The target is a dinitrogenase iron-molybdenum cofactor biosynthesis protein from Chloroflexota, possibly a single domain of it.

Target sequence: MIIIITSQSKDLESQPNPQFGRTPYFIKYNLESDEWEALENPAQKEPGGAGIAAAQFVIDNNAKAVVSGRFGPNAHNVLRTAGVELLTFDANCESIKQVIKFYKEGSLTKG

The starting design is a 65-residue minibinder: SAAFLRRIIRFLIRLLIRKIRRIIRRRRRGGGPGPTKEDVRDIRQLAYLIFRLALQMAAEEANNQ

Computed backbone of the complex, before any changes:
Amino acid sequence: MIIIITSQSKDLESQPNPQFGRTPYFIKYNLESDEWEALENPAQKEPGGAGIAAAQFVIDNNAKAVVSGRFGPNAHNVLRTAGVELLTFDANCESIKQVIKFYKEGSLTKG
Amino acid sequence: SAAFLRRIIRFLIRLLIRKIRRIIRRRRRGGGPGPTKEDVRDIRQLAYLIFRLALQMAAEEANNQ
Repeated sequence: MIIIITSQSKDLESQPNPQFGRTPYFIKYNLESDEWEALENPAQKEPGGAGIAAAQFVIDNNAKAVVSGRFGPNAHNVLRTAGVELLTFDANCESIKQVIKFYKEGSLTKG
Repeated sequence: SAAFLRRIIRFLIRLLIRKIRRIIRRRRRGGGPGPTKEDVRDIRQLAYLIFRLALQMAAEEANNQ
């Protein structure tokens, strides 16, 4: 099962990024193996439609759930229609590692 | 850019078709009624988004001469 988390940088010590569509990185995390990789967001610099393009990207990367601080309405619609679960982390989350922990505990808010 | 918008519109159309296929498959398996309230909302919102992006793409193509 793959989850994808919006991140300011490339590793699990990175701060989460509160914006979905323009996040610089996605952390793709396999919950079964604990393997992960950082992916650059190809939609970050699009002048319009970044939220939709980012949603397409995470869907193409097999996300079963996406975790961010906020989702724009278009990204929300696209992700929901694709069957992807949307979750939000609190503004107080300090690292991707912490977000993963909260996801595993079931303490993240549905987005 | 018009090329970017064209790619996004194609993606959204594929999502819409996939959603419709799931509704048809669910009806056959359950023998139940047509789409749920959530299905209608999802389809309507996605169709509106496709329509808006198509208009934006047409405007960008007109400007790019």

The site spans a target loop carrying E46, G48 and G49, a helical stretch including I52, A53 and Q56, and another running from N74 to A82. The binder addresses it with two helices. Because structures and outcomes are all computed, read every effect on binding as a prediction. Each trial mutates the best design so far, called the template.

## Trial 1: D42L

D42L replaces an aspartate in the binder's second helix that forms a salt bridge with target R80. The result is a large predicted gain, and this design becomes the template.

L42 packs against R80, and binder residues 42 and 46 gain backbone hydrogen bonds to target N77. Binder E38 takes over the salt bridge, while binder R41 no longer sits close to the like-charged R80. Leucine probably suits the nonpolar stem of the arginine, leaving its charged tip to E38.

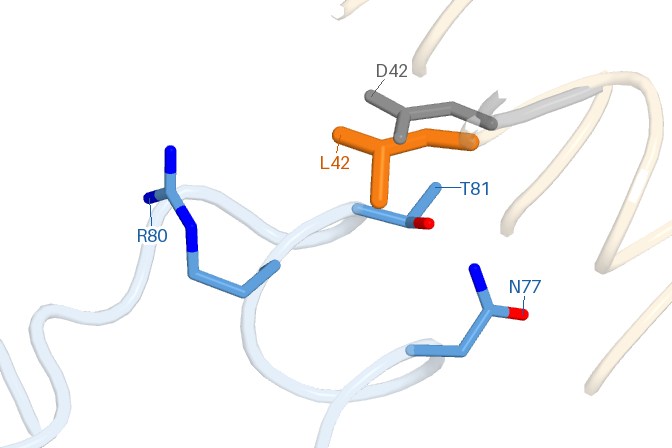
D42L beside target N77, R80 and T81, with the old side chain gray, the new one orange and target residues blue. These views use one predicted model apiece and draw its polar contacts as dashes; the text goes by what most predictions agree on, which may be fewer bonds.

## Trial 2: E38R and L42F

E38R reverses the charge paired with target R80, and L42F enlarges the residue touching target N77 and R80. The variant is far less likely to bind, by the model.

No reliable pose emerges. Charge repulsion and crowding are both plausible, but cannot be separated.

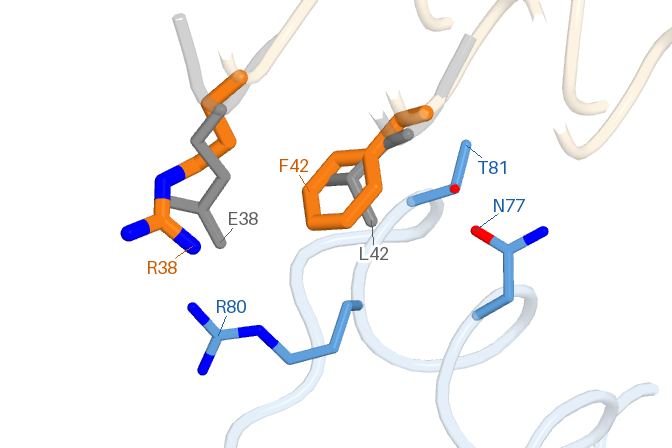
E38R and L42F with target N77, R80 and T81.

## Trial 3: E38Q

E38Q swaps the acid bridging to target R80 for a similarly sized amide. This is predicted to impair binding.

Q38 only grazes R80, and binder L46 loses its backbone hydrogen bond to target N77. Since the shape changes so little, the negative charge is probably what matters.

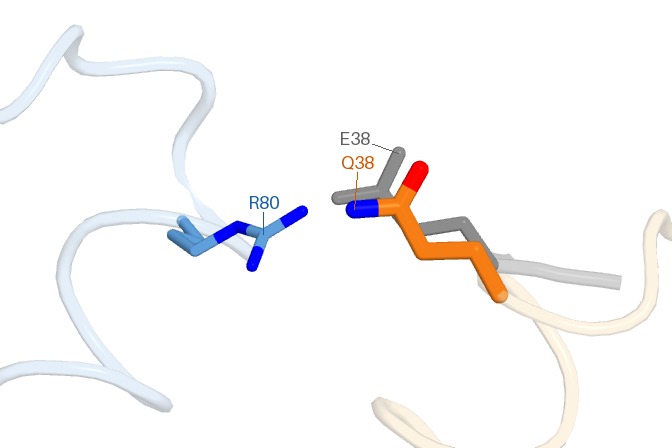
E38Q beside target R80.

## Trial 4: Q45N and L49I

In the second helix, Q45N shortens a hydrogen-bond partner of target N77, and L49I reshapes a residue packed against target I52 and N74. The pair outperforms the template in silico, and both mutations are carried forward.

N45 scarcely reaches N77, I49 keeps only the N74 contact, and binder L46 loses its backbone hydrogen bond. These thinner contacts do not explain the gain, and neither mutation can be credited alone.

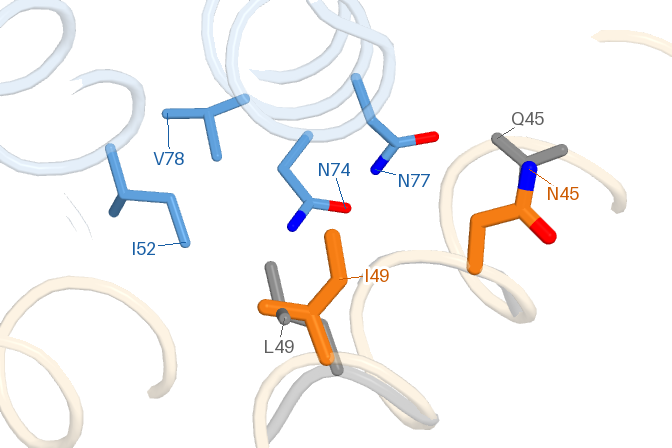
Q45N and L49I with target I52, N74, N77 and V78.

## Trial 5: I8L and R41E

I8L alters a first-helix residue lying against target I52 and A53, while R41E reverses a charge that just brushes target N77. Predicted binding is essentially unchanged, so the template stays.

L8 covers the same residues, and E41 remains peripheral. The nonpolar patch seems to accept either isomer.

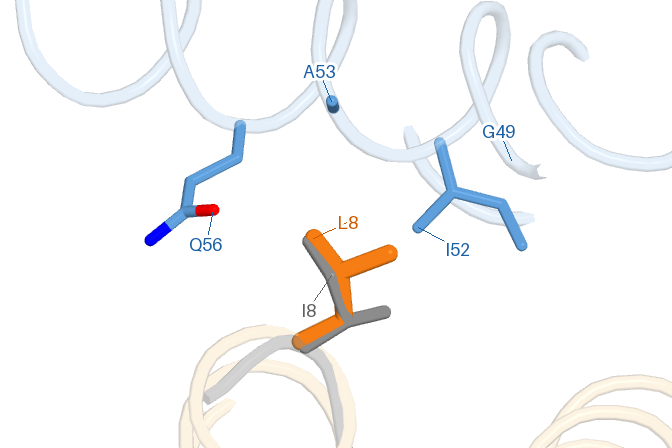
I8L with target G49, I52, A53 and Q56.

## Trial 6: A2P

A2P changes a residue at the start of the first helix that has no lasting target contact. The variant performs about as well as the template in silico and is not kept.

P2 also stays clear of the target. Proline is often tolerated in a helix's first turn, where its missing amide hydrogen costs little.

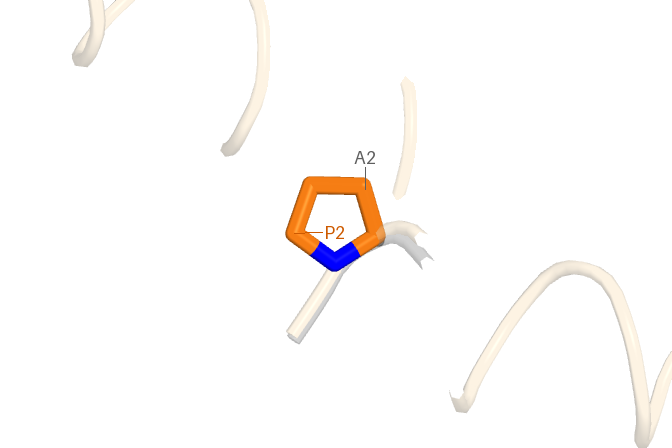
A2P, with no target residue near enough to draw.

## Trial 7: K19Q and R52S

K19Q neutralizes a first-helix lysine resting on target T81, and R52S shortens a second-helix arginine hydrogen-bonded to target N74. Together they bring a predicted loss.

Q19 still rests on T81, but S52 has no stable contact. Serine's short reach or weak helix preference could contribute, as could the change at 19.

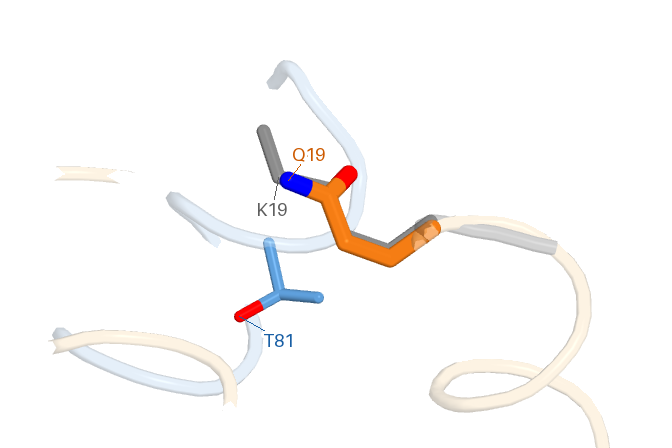
K19Q beside target T81.

## Trial 8: F4A and E38D

F4A removes the ring lying on target E46 and A53, and E38D shortens the salt-bridge partner of target R80. By the model, this design is less likely to bind.

Neither new residue holds a contact, and binder I8 comes away from target I52 and A53. The ring may help seat the first helix, and aspartate seems too short to reach R80, though their shares of the loss are unknown.

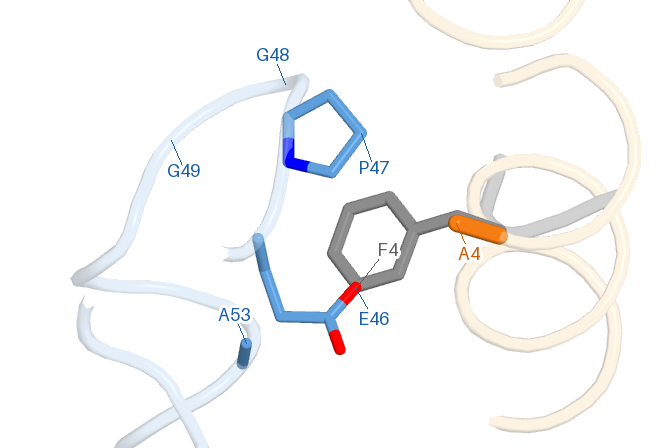
F4A with target E46, P47, G48, G49 and A53.

## Trial 9: L42E and R52S

L42E puts an acid in place of the leucine against target N77 and R80, while R52S again removes the arginine bonded to target N74. The combination is predicted to impair binding severely.

E42 only skims target R80 and T81, S52 makes no lasting contact, and binder R41 is again near the like-charged R80. The loss exceeds that of trial 7, which shares R52S, suggesting that position 42 is better used for packing than for charge.

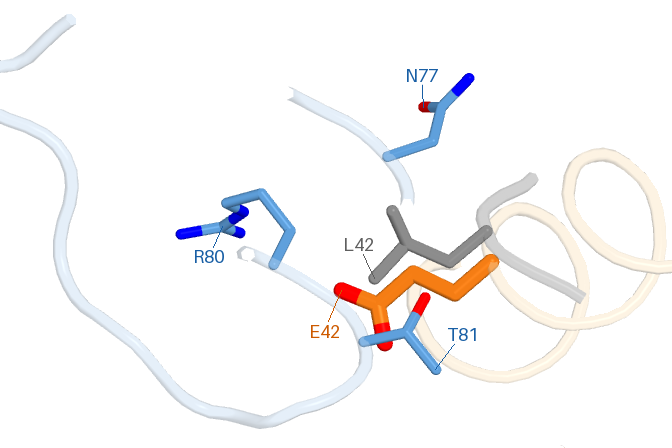
L42E with target N77, R80 and T81.

## Trial 10: F4W and L42V

F4W enlarges the ring on target E46 and A53, and L42V trims the side chain against target N77 and R80. The variant underperforms by a wide margin in silico.

W4 hydrogen-bonds to E46 and packs on it and target G48, but leaves A53. V42 keeps the backbone hydrogen bond to N77 without the packing. Lost nonpolar contact at either position may outweigh the new bond.

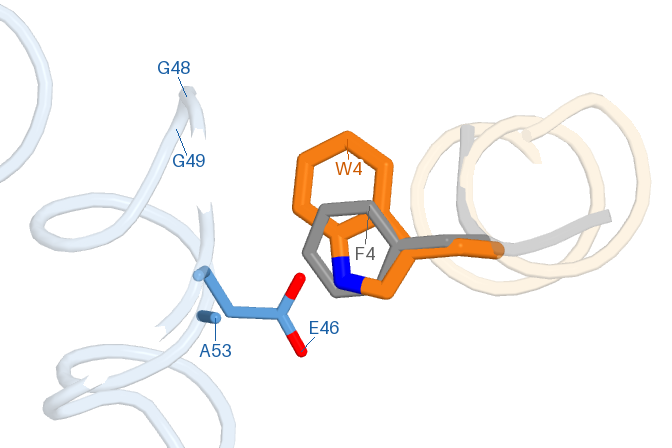
F4W with target E46, G48, G49 and A53.

## Trial 11: L46F and R52L

L46F enlarges a binder residue in light contact with target N77, V78 and T81, and R52L removes the hydrogen-bond donor to target N74. A large predicted loss follows.

The complex has no dependable pose. A ring at binder position 46 may crowd the target helix, but R52L could also be responsible.

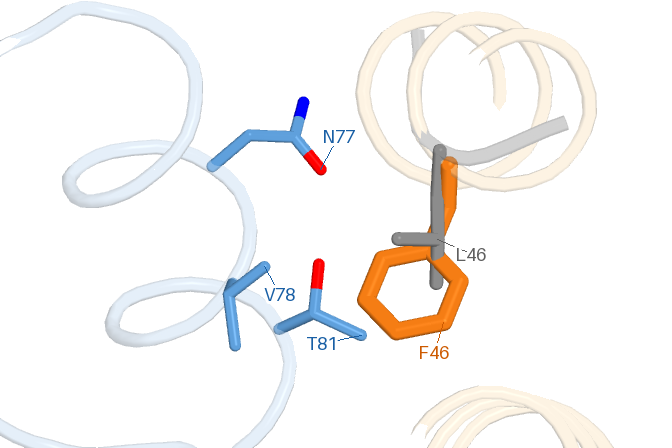
L46F with target N77, V78 and T81.

## Trial 12: F11T and L42F

F11T shrinks the first-helix residue covering target Q56 and V78, while L42F puts a ring where leucine meets target N77 and R80. The model makes this pair much less likely to bind.

The binder cannot be placed with confidence. Threonine may leave V78 poorly covered, and phenylalanine may be too bulky at 42.

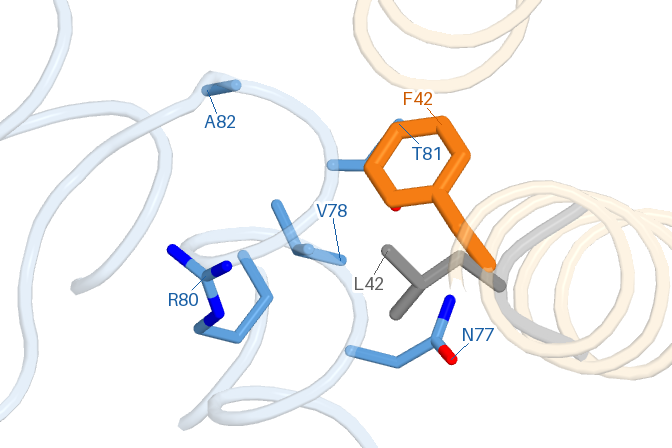
L42F laid onto the template's pose, with target N77, V78, R80, T81 and A82.

## Trial 13: L42N and L46A

L42N makes the residue against target N77 and R80 polar, and L46A cuts back one that grazes target N77, V78 and T81. The predicted loss is large.

N42 packs on T81 instead, and A46 hardly meets N77. Removing both leucines probably strips away too much nonpolar surface.

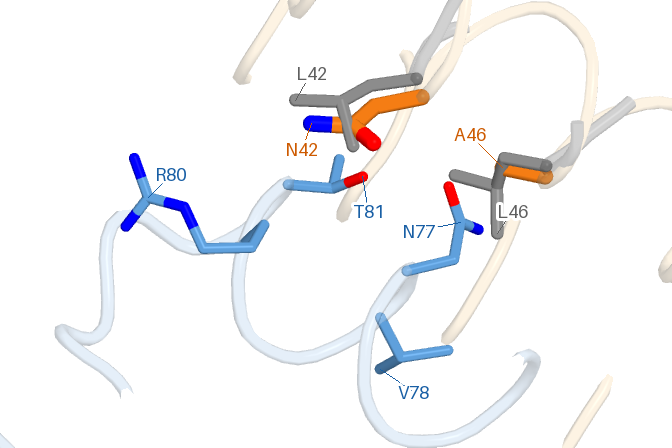
L42N and L46A with target N77, V78, R80 and T81.

## Trial 14: F4M and L15P

F4M replaces the ring on target E46 and A53, and L15P replaces a leucine nestled against target V78, T81 and A82. These mutations are predicted to impair binding greatly.

No trustworthy pose results. Proline in mid-helix is the likelier cause because it interrupts backbone hydrogen bonding, although F4M is not tested alone.

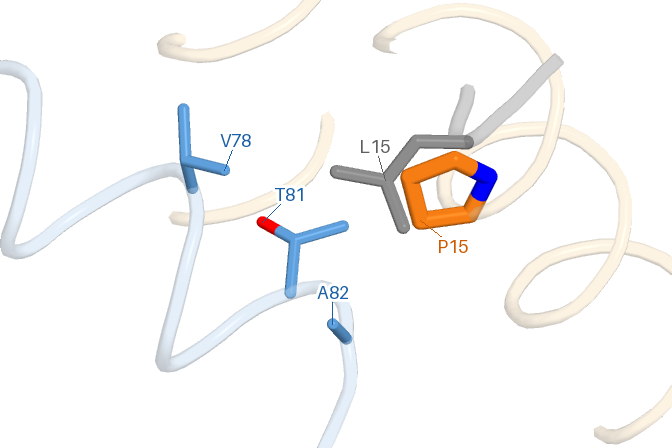
L15P with target V78, T81 and A82.

## Trial 15: K19L and L42F

K19L makes the residue on target T81 nonpolar, and L42F again replaces the leucine against target N77 and R80. In silico, the design underperforms the template severely.

Its placement is uncertain, as with every L42F variant. Recurrence with different partner mutations points toward the ring fitting poorly, without isolating it.

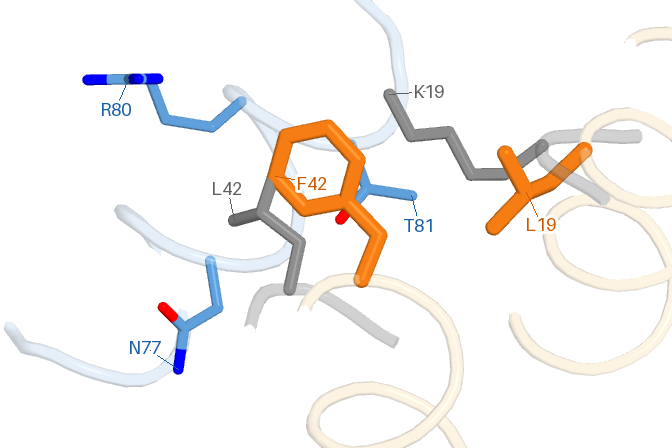
K19L and L42F with target N77, R80 and T81.

## Trial 16: R52Q

R52Q exchanges the binder arginine bonded to target N74 for a neutral, polar residue. There is no clear predicted gain or loss, and the template is retained.

Q52 has no persistent contact, so the hydrogen bond appears dispensable. The earlier losses involving this position may therefore reflect the partner mutations, or other properties of serine and leucine.

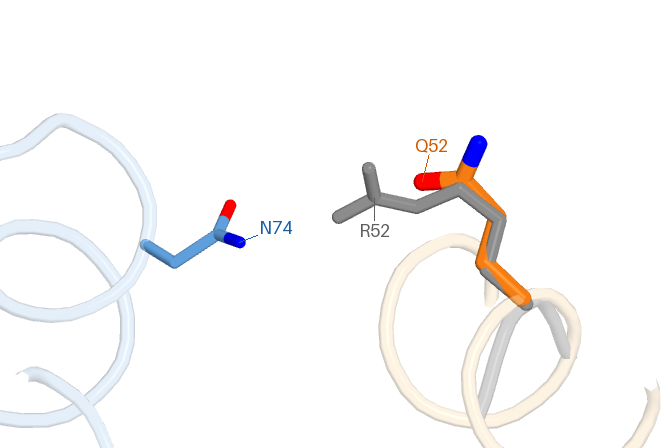
R52Q beside target N74.

## Trial 17: F11Y

F11Y adds a hydroxyl to the ring covering target Q56 and V78. The variant is less likely to bind, by the model.

Y11 keeps Q56 but loses V78. Accommodating the polar hydroxyl may shift the ring off that nonpolar surface.

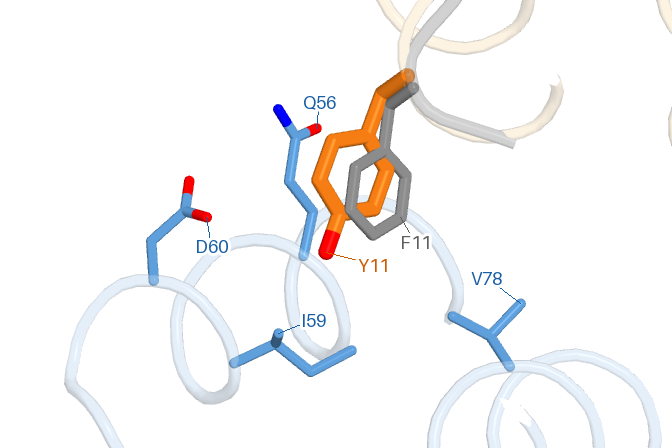
F11Y with target Q56, I59, D60 and V78.

## The final design

The best design is the template from trial 4, carrying D42L, Q45N and L49I. It has a confidently modeled interface and far outperforms the starting design in silico.

Final sequence: SAAFLRRIIRFLIRLLIRKIRRIIRRRRRGGGPGPTKEDVRLIRNLAYIIFRLALQMAAEEANNQ

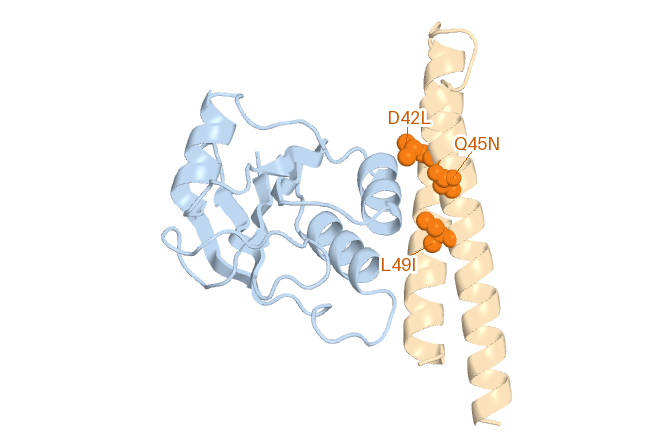
The final complex, with the target pale blue, the binder pale orange and side chains that differ from the start as orange spheres.

## What the target wants

The predictions favor a nonpolar face on the binder's first helix. F4, I8, F11, L12 and L15 cover target E46, I52, A53, Q56, V78, T81 and A82, while binder K19 and R22 meet T81. Phenylalanine is preferred to tyrosine at 11, and leucine appears acceptable at 8.

On the second helix, the predictions favor leucine at 42 against target N77 and R80, with glutamate at 38 supplying both the charge and the reach to pair with R80. Binder N45 and I49 are favored as a pair, and position 52 can be arginine or glutamine.

They argue against an acid at 42 and against removing the charge at 38. On weaker evidence from paired mutations, they also discourage aromatic, smaller or polar residues at 42, resizing binder residues 4 or 46, and proline in the middle of the first helix.